The binder covers a patch of loops on an Aspergillus protein, the ubiquitin 3 binding protein But2 C-terminal domain-containing protein. One stretch of this surface offers proline, valine, serine and tyrosine. Another includes two aspartates, an arginine, more serines and a second tyrosine.

Target sequence: MHFFKTISFLAALVSIATAVPAPSACTTIYPSIARVDAAQPVASYLPGFRVSQEANAAKKQDTFIEFTVPQGVWGCTLSYSIPAGTPVNTVGLAPVEVFSAGPLSRSPRGIDISWDYCPAPISLVGSVKFESGASNRVINSFACAGTMTYRLSISNGYSSKTSVEFAQAPGVGLRMSYNC

The starting design is a helical minibinder of 74 residues: NEEEAKKVMRMLRRIWERKFDDDSALEMSDEELSERLLERLRERGLLDAFLAGDDSNFGPNEARALGALIEARQ

Folding the sequences together gives this model.
């Protein structure tokens, strides 16, 4: 990362200081999203939230979300919000586990991950049962970092066929709030 | 190991498909793909650029797989 933009200038006496003030308002941001599929191990998938498995945890699909968080903010809280009337397609009863993960690889075409080449889960940070009908739930809170990435997967404690699918978009699904 | 080699070969087939817009790599053995991919990348100037440190034509996972192939053939 170059801070070249903020320092190269006479008017930027402030090159000694990066003059961008830290955001202070309670703010909600939405993630970049990508899916991986064990059945298509080098394919990259378009956005849309889906986690699933067949019986005996076969053919798993996992969803990654990644937030870019401004410097100097605090109280990064991962939550989800499902507005009334939003379709949430579910099969089975297993919960979705949320893991912290390392950052997503990018190519010139955008996020470039696949089942064979994606971040491994680091720590279990939450468990969620997504439902149709209006809901708004906190998953967990964290110290803020510039990039915050999570892997969502059907719980490994279950062998049954399970899927959860919905259209992730601003205002729908997973989100992060800070300075709240 | 054998599982890691399989992952590399699947990624190399993806490189072929995406760079040359054809699926003929599906019909090649691993050995045939390993030889022909490098030749074809060289013909397009992509291999020389990669070896000179210009990896802008590849994603990081593609570059890793391509690097593994080059190392294995030295």

Each variant is made from the best design so far, the incumbent, and compared with it. All structures and binding effects here are computed estimates that only experiments could confirm.

## Gly59 to Ser, Pro60 to Lys

After Gly59 to Ser and Pro60 to Lys, the predicted affinity is lower. In the starting binder, loop residue Gly59 grazes target Ser107 and Asp112, while Pro60, in helix 5, rests against target Arg106. The variant cannot be placed reliably on the target, and either substitution could be responsible.

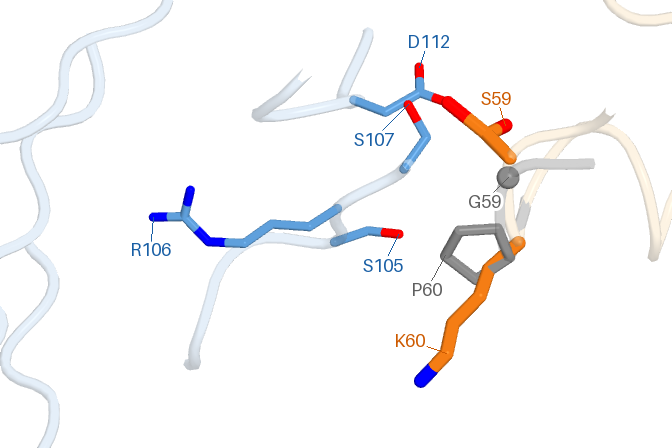
Gly59 to Ser and Pro60 to Lys, with old side chains gray, new ones orange, and target Ser105, Arg106, Ser107 and Asp112 blue. Each close-up shows one of several predicted models, with close polar atoms joined by dashes; some don't hold up in repeat predictions, and the text doesn't count them.

## Trp16 to Tyr, Asn61 to His

In the modeled complex, the variant with Trp16 to Tyr and Asn61 to His binds more favorably and becomes the incumbent. Position 16, in helix 1, has no lasting target contact with either side chain. In helix 5, Asn61 hydrogen-bonds to the backbone of target Asp112 and lies against Tyr117. His61 keeps the tyrosine contact and bonds to target Ser105 instead, while binder Pro60 gains contact with Ser107.

A ring that can hydrogen-bond plausibly suits a spot between serine and tyrosine, though the gain cannot be assigned to one substitution.

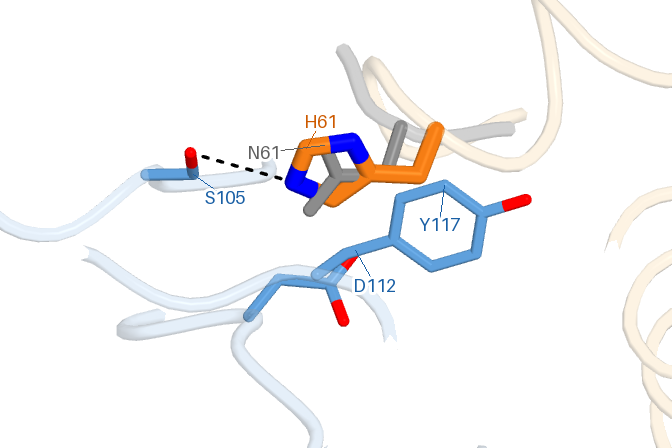
Asn61 to His, with target Ser105, Asp112 and Tyr117.

## Arg10 to Glu, Phe58 to Trp

Modeled here are Arg10 to Glu and Phe58 to Trp, which appear to impair binding severely. Arg10, in helix 1, lies against target Pro41 and Val42 and forms a salt bridge with Asp116. The binder's loop residue Phe58 only brushes target Pro108. No dependable bound arrangement emerges. Glutamate facing aspartate is a likely problem, but the bulkier tryptophan may contribute.

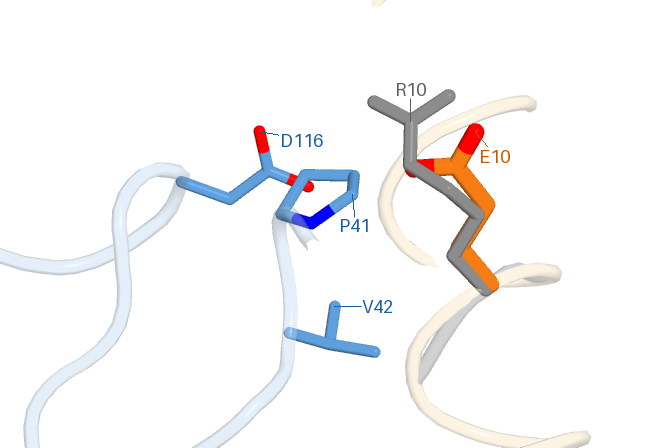
Arg10 to Glu, laid onto the incumbent's pose, with target Pro41, Val42 and Asp116.

## Arg10 to Ile

In brief, the prediction for Arg10 to Ile is much worse. This substitution alone leaves the binder without a convincing placement. Isoleucine offers a nonpolar surface for target Pro41 and Val42 but cannot pair with Asp116, which suggests that arginine's reach and positive charge matter.

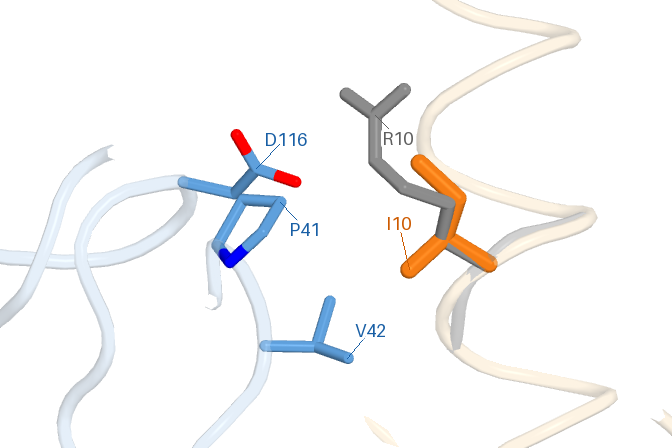
Arg10 to Ile, laid onto the incumbent's pose, with target Pro41, Val42 and Asp116.

## Asp55 to Glu

After Asp55 to Glu, the computed affinity is higher, and the substitution is carried forward. This binder loop residue keeps its negative charge and grows by one methylene group. Neither version holds a contact with the target, so the contacts do not explain the gain.

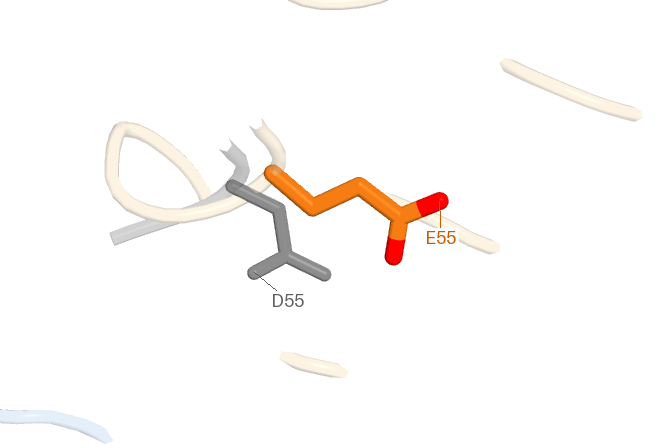
Asp55 to Glu, with no target residue close enough to draw.

## Pro60 to Leu, His61 to Ser

In the modeled complex, the variant with Pro60 to Leu and His61 to Ser binds far less favorably than the incumbent. Pro60 had rested on target Arg106 and Ser107, and His61 had linked Ser105 and Tyr117. Now the binder's position is uncertain. Serine may be too short to span histidine's partners, although leucine's effect cannot be separated out.

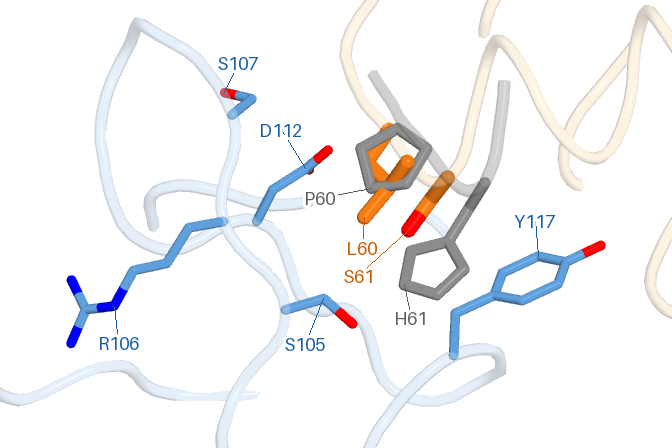
Pro60 to Leu and His61 to Ser, with target Ser105, Arg106, Ser107, Asp112 and Tyr117.

## Arg14 to Lys, Pro60 to Asn

This model combines Arg14 to Lys with Pro60 to Asn, and binding appears to suffer greatly. Arg14, in helix 1, leans on target Val42, hydrogen-bonds to its backbone and to Ser44, and forms a salt bridge with Asp112. The variant has no reliable fit. Lysine keeps the charge but lacks the branched guanidinium group that can serve several partners at once. Removing proline from beside target Arg106 and Ser107 could also matter.

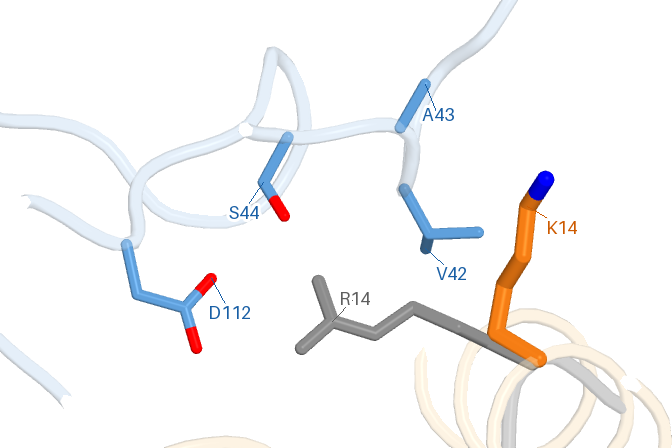
Arg14 to Lys, laid onto the incumbent's pose, with target Val42, Ala43, Ser44 and Asp112.

## Pro60 to Lys

The computed verdict on Pro60 to Lys alone is far worse. Proline's contacts with target Arg106 and Ser107 give way to an unresolved complex, so lysine does harm without any change at binder Gly59. A long, positive side chain may be unwelcome so near the target's arginine.

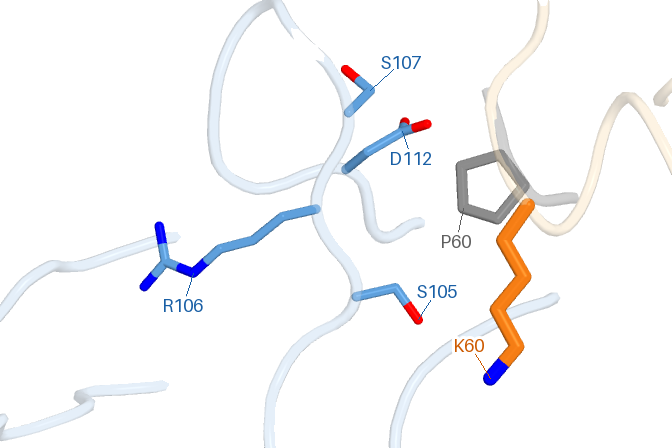
Pro60 to Lys, with target Ser105, Arg106, Ser107 and Asp112.

## Arg14 to Glu

After Arg14 to Glu, the predicted affinity is much lower. No trustworthy binding geometry remains. Glutamate cannot donate hydrogen bonds as arginine does around target Val42 and Ser44, and it probably turns the attraction to Asp112 into repulsion.

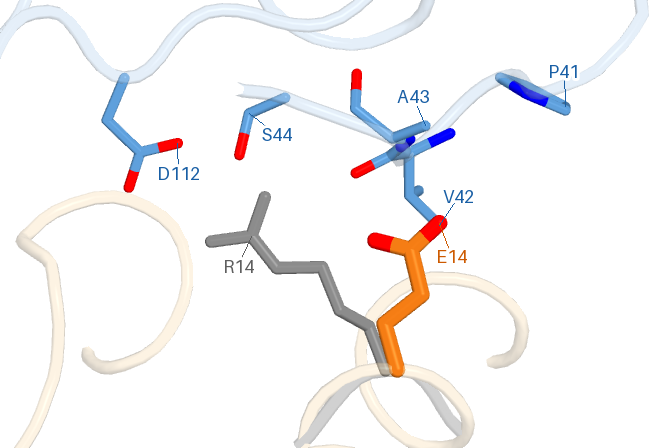
Arg14 to Glu, laid onto the incumbent's pose, with target Pro41, Val42, Ala43, Ser44 and Asp112.

## Lys19 to Gln

In the modeled complex, the Lys19 to Gln variant binds more favorably and takes over as incumbent. The substitution removes a positive charge from helix 1, at a position with no stable target contact before or after. Its neighbor, binder Arg18, loses a hydrogen bond to target Ser44 and comes close to the like-charged Arg109. Both shifts look unhelpful, leaving the improvement unexplained.

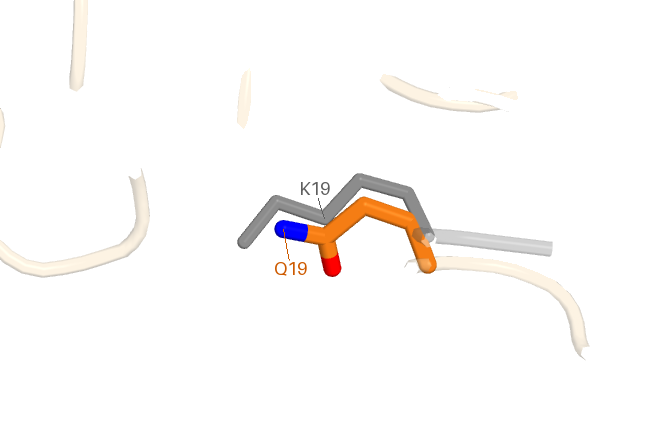
Lys19 to Gln, with no target residue near enough to show.

## Arg44 to Lys

What is modeled next is binder Arg44 to Lys, and it appears to leave binding about the same, so the incumbent stays. Neither side chain engages the target steadily from this helix 3 position, and the charge is preserved.

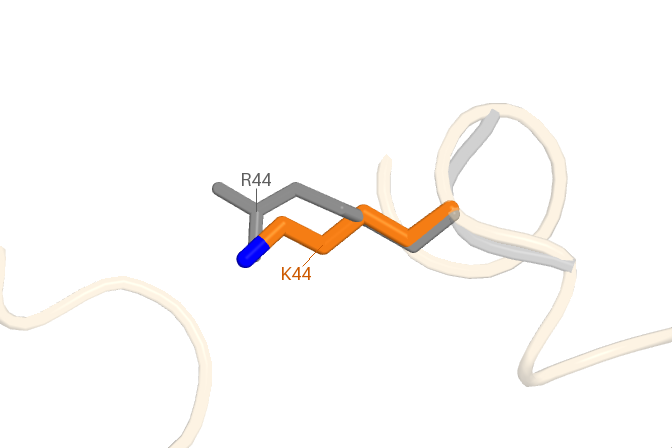
Binder Arg44 to Lys, with no target residue close enough to draw.

## Lys7 to Tyr, Arg14 to Gln

Summed up, Lys7 to Tyr with Arg14 to Gln is predicted to be much worse. In the incumbent, Lys7 in helix 1 sits against target Asp116, and Arg14 ties together Val42, Ser44 and Asp112. The variant finds no clear seat on the target. Both substitutions remove a positive charge beside an aspartate, so either or both may be at fault.

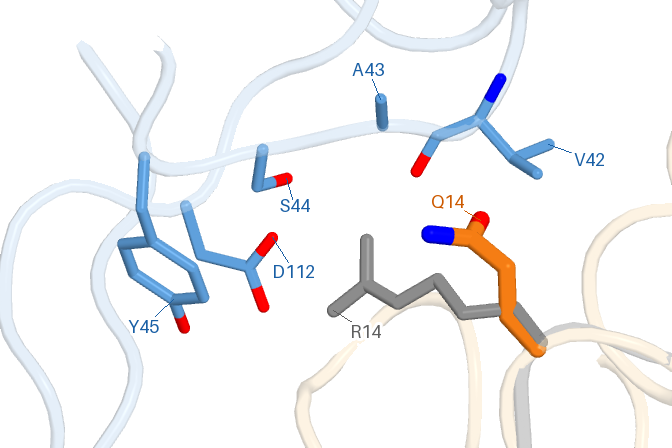
Arg14 to Gln, laid onto the incumbent's pose, with target Val42, Ala43, Ser44, Tyr45 and Asp112.

## Val8 to Ile, Asp23 to Pro

After Val8 to Ile and Asp23 to Pro, the expected affinity is higher, and both are kept. Position 8, in helix 1, only skims target Tyr117 with either side chain, and position 23, in helix 2, has no persistent target contact. The contacts offer no explanation, though an effect on the binder's own fold is possible.

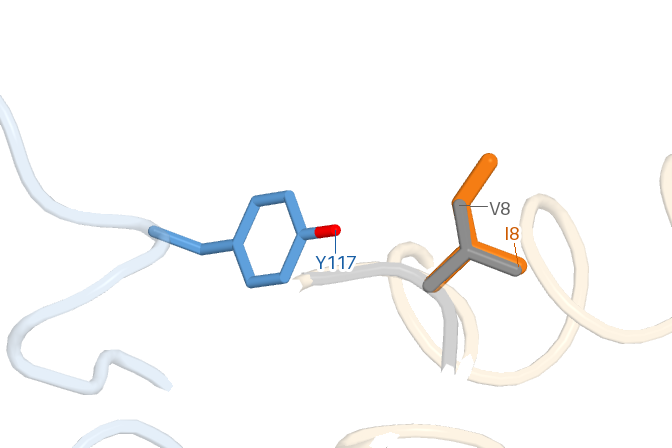
Val8 to Ile, with target Tyr117.

## Pro60 to Val

In the modeled complex, the Pro60 to Val variant binds more favorably and replaces the incumbent. Where proline rested against target Arg106 and Ser107, valine makes backbone hydrogen bonds to Ser107 and Asp112.

Proline has no backbone NH, so replacing it frees a hydrogen-bond donor. Lysine frees the same donor yet fares badly, which suggests that a compact, uncharged side chain also matters.

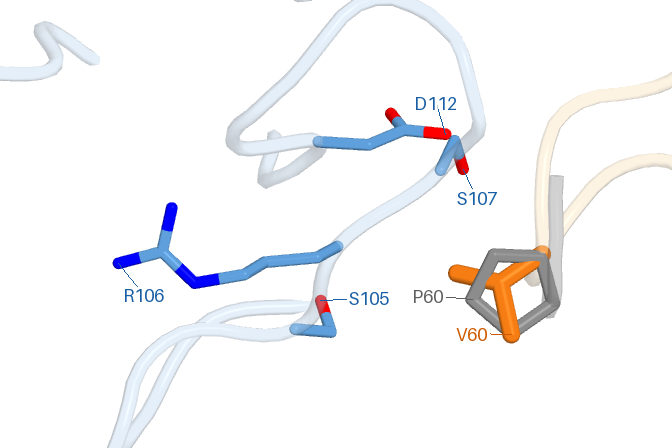
Pro60 to Val, with target Ser105, Arg106, Ser107 and Asp112.

## Lys7 to Arg, Arg14 to Tyr

Modeled together, Lys7 to Arg and Arg14 to Tyr appear to weaken binding sharply. Arg7 still touches target Asp116 but lacks lysine's contact with Tyr117. Tyr14 lies against target Val42 without arginine's hydrogen bonds or salt bridge.

The disturbance spreads. Binder Arg10 loses contact with target Pro41 and Val42, binder Arg18 approaches the positive Arg109, and binder Val60 presses against Asp112 but loses its bond to Ser107. The missing polar network at position 14 is a likely cause, although position 7 changes too.

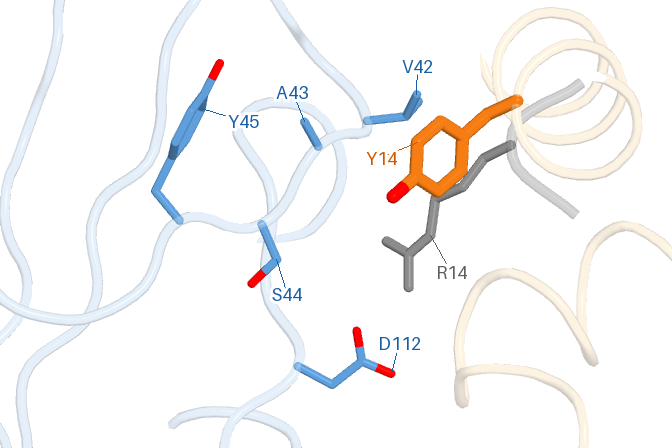
Arg14 to Tyr, with target Val42, Ala43, Ser44, Tyr45 and Asp112.

## What the target asks of a binder

The best design overall carries Val8 to Ile, Trp16 to Tyr, Lys19 to Gln, Asp23 to Pro, Asp55 to Glu, Pro60 to Val and Asn61 to His. It is predicted to bind far better than the starting design, with a confidently modeled interface.

Final sequence: NEEEAKKIMRMLRRIYERQFDDPSALEMSDEELSERLLERLRERGLLDAFLAGDESNFGVHEARALGALIEARQ

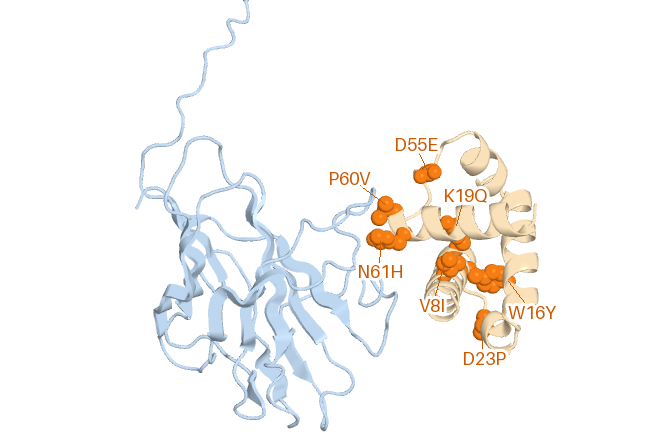
The final complex, with the target pale blue, the binder pale orange and side chains that differ from the start as orange spheres.

The predictions favor a binder that grips with helices 1 and 5. On helix 1, they favor arginine at position 10, spanning target Pro41, Val42 and Asp116, and at position 14, joining target Val42, Ser44 and Asp112. Alongside these, Lys7 rests on target Asp116 and Tyr117, and the nonpolar Met11, which is never varied, covers Val42 and Tyr117.

On helix 5, they favor a compact, uncharged residue at position 60, such as valine, with its backbone free to bond to target Ser107 and Asp112. Histidine appears to suit position 61, where it lies against target Tyr117 and bonds to Ser105 and the Asp112 backbone, though it is never tested alone. Positions outside the interface can also improve predicted binding.

The models argue against lysine at position 60 and against giving up either anchoring arginine: every variant that replaces Arg10 or Arg14 is predicted to bind far worse.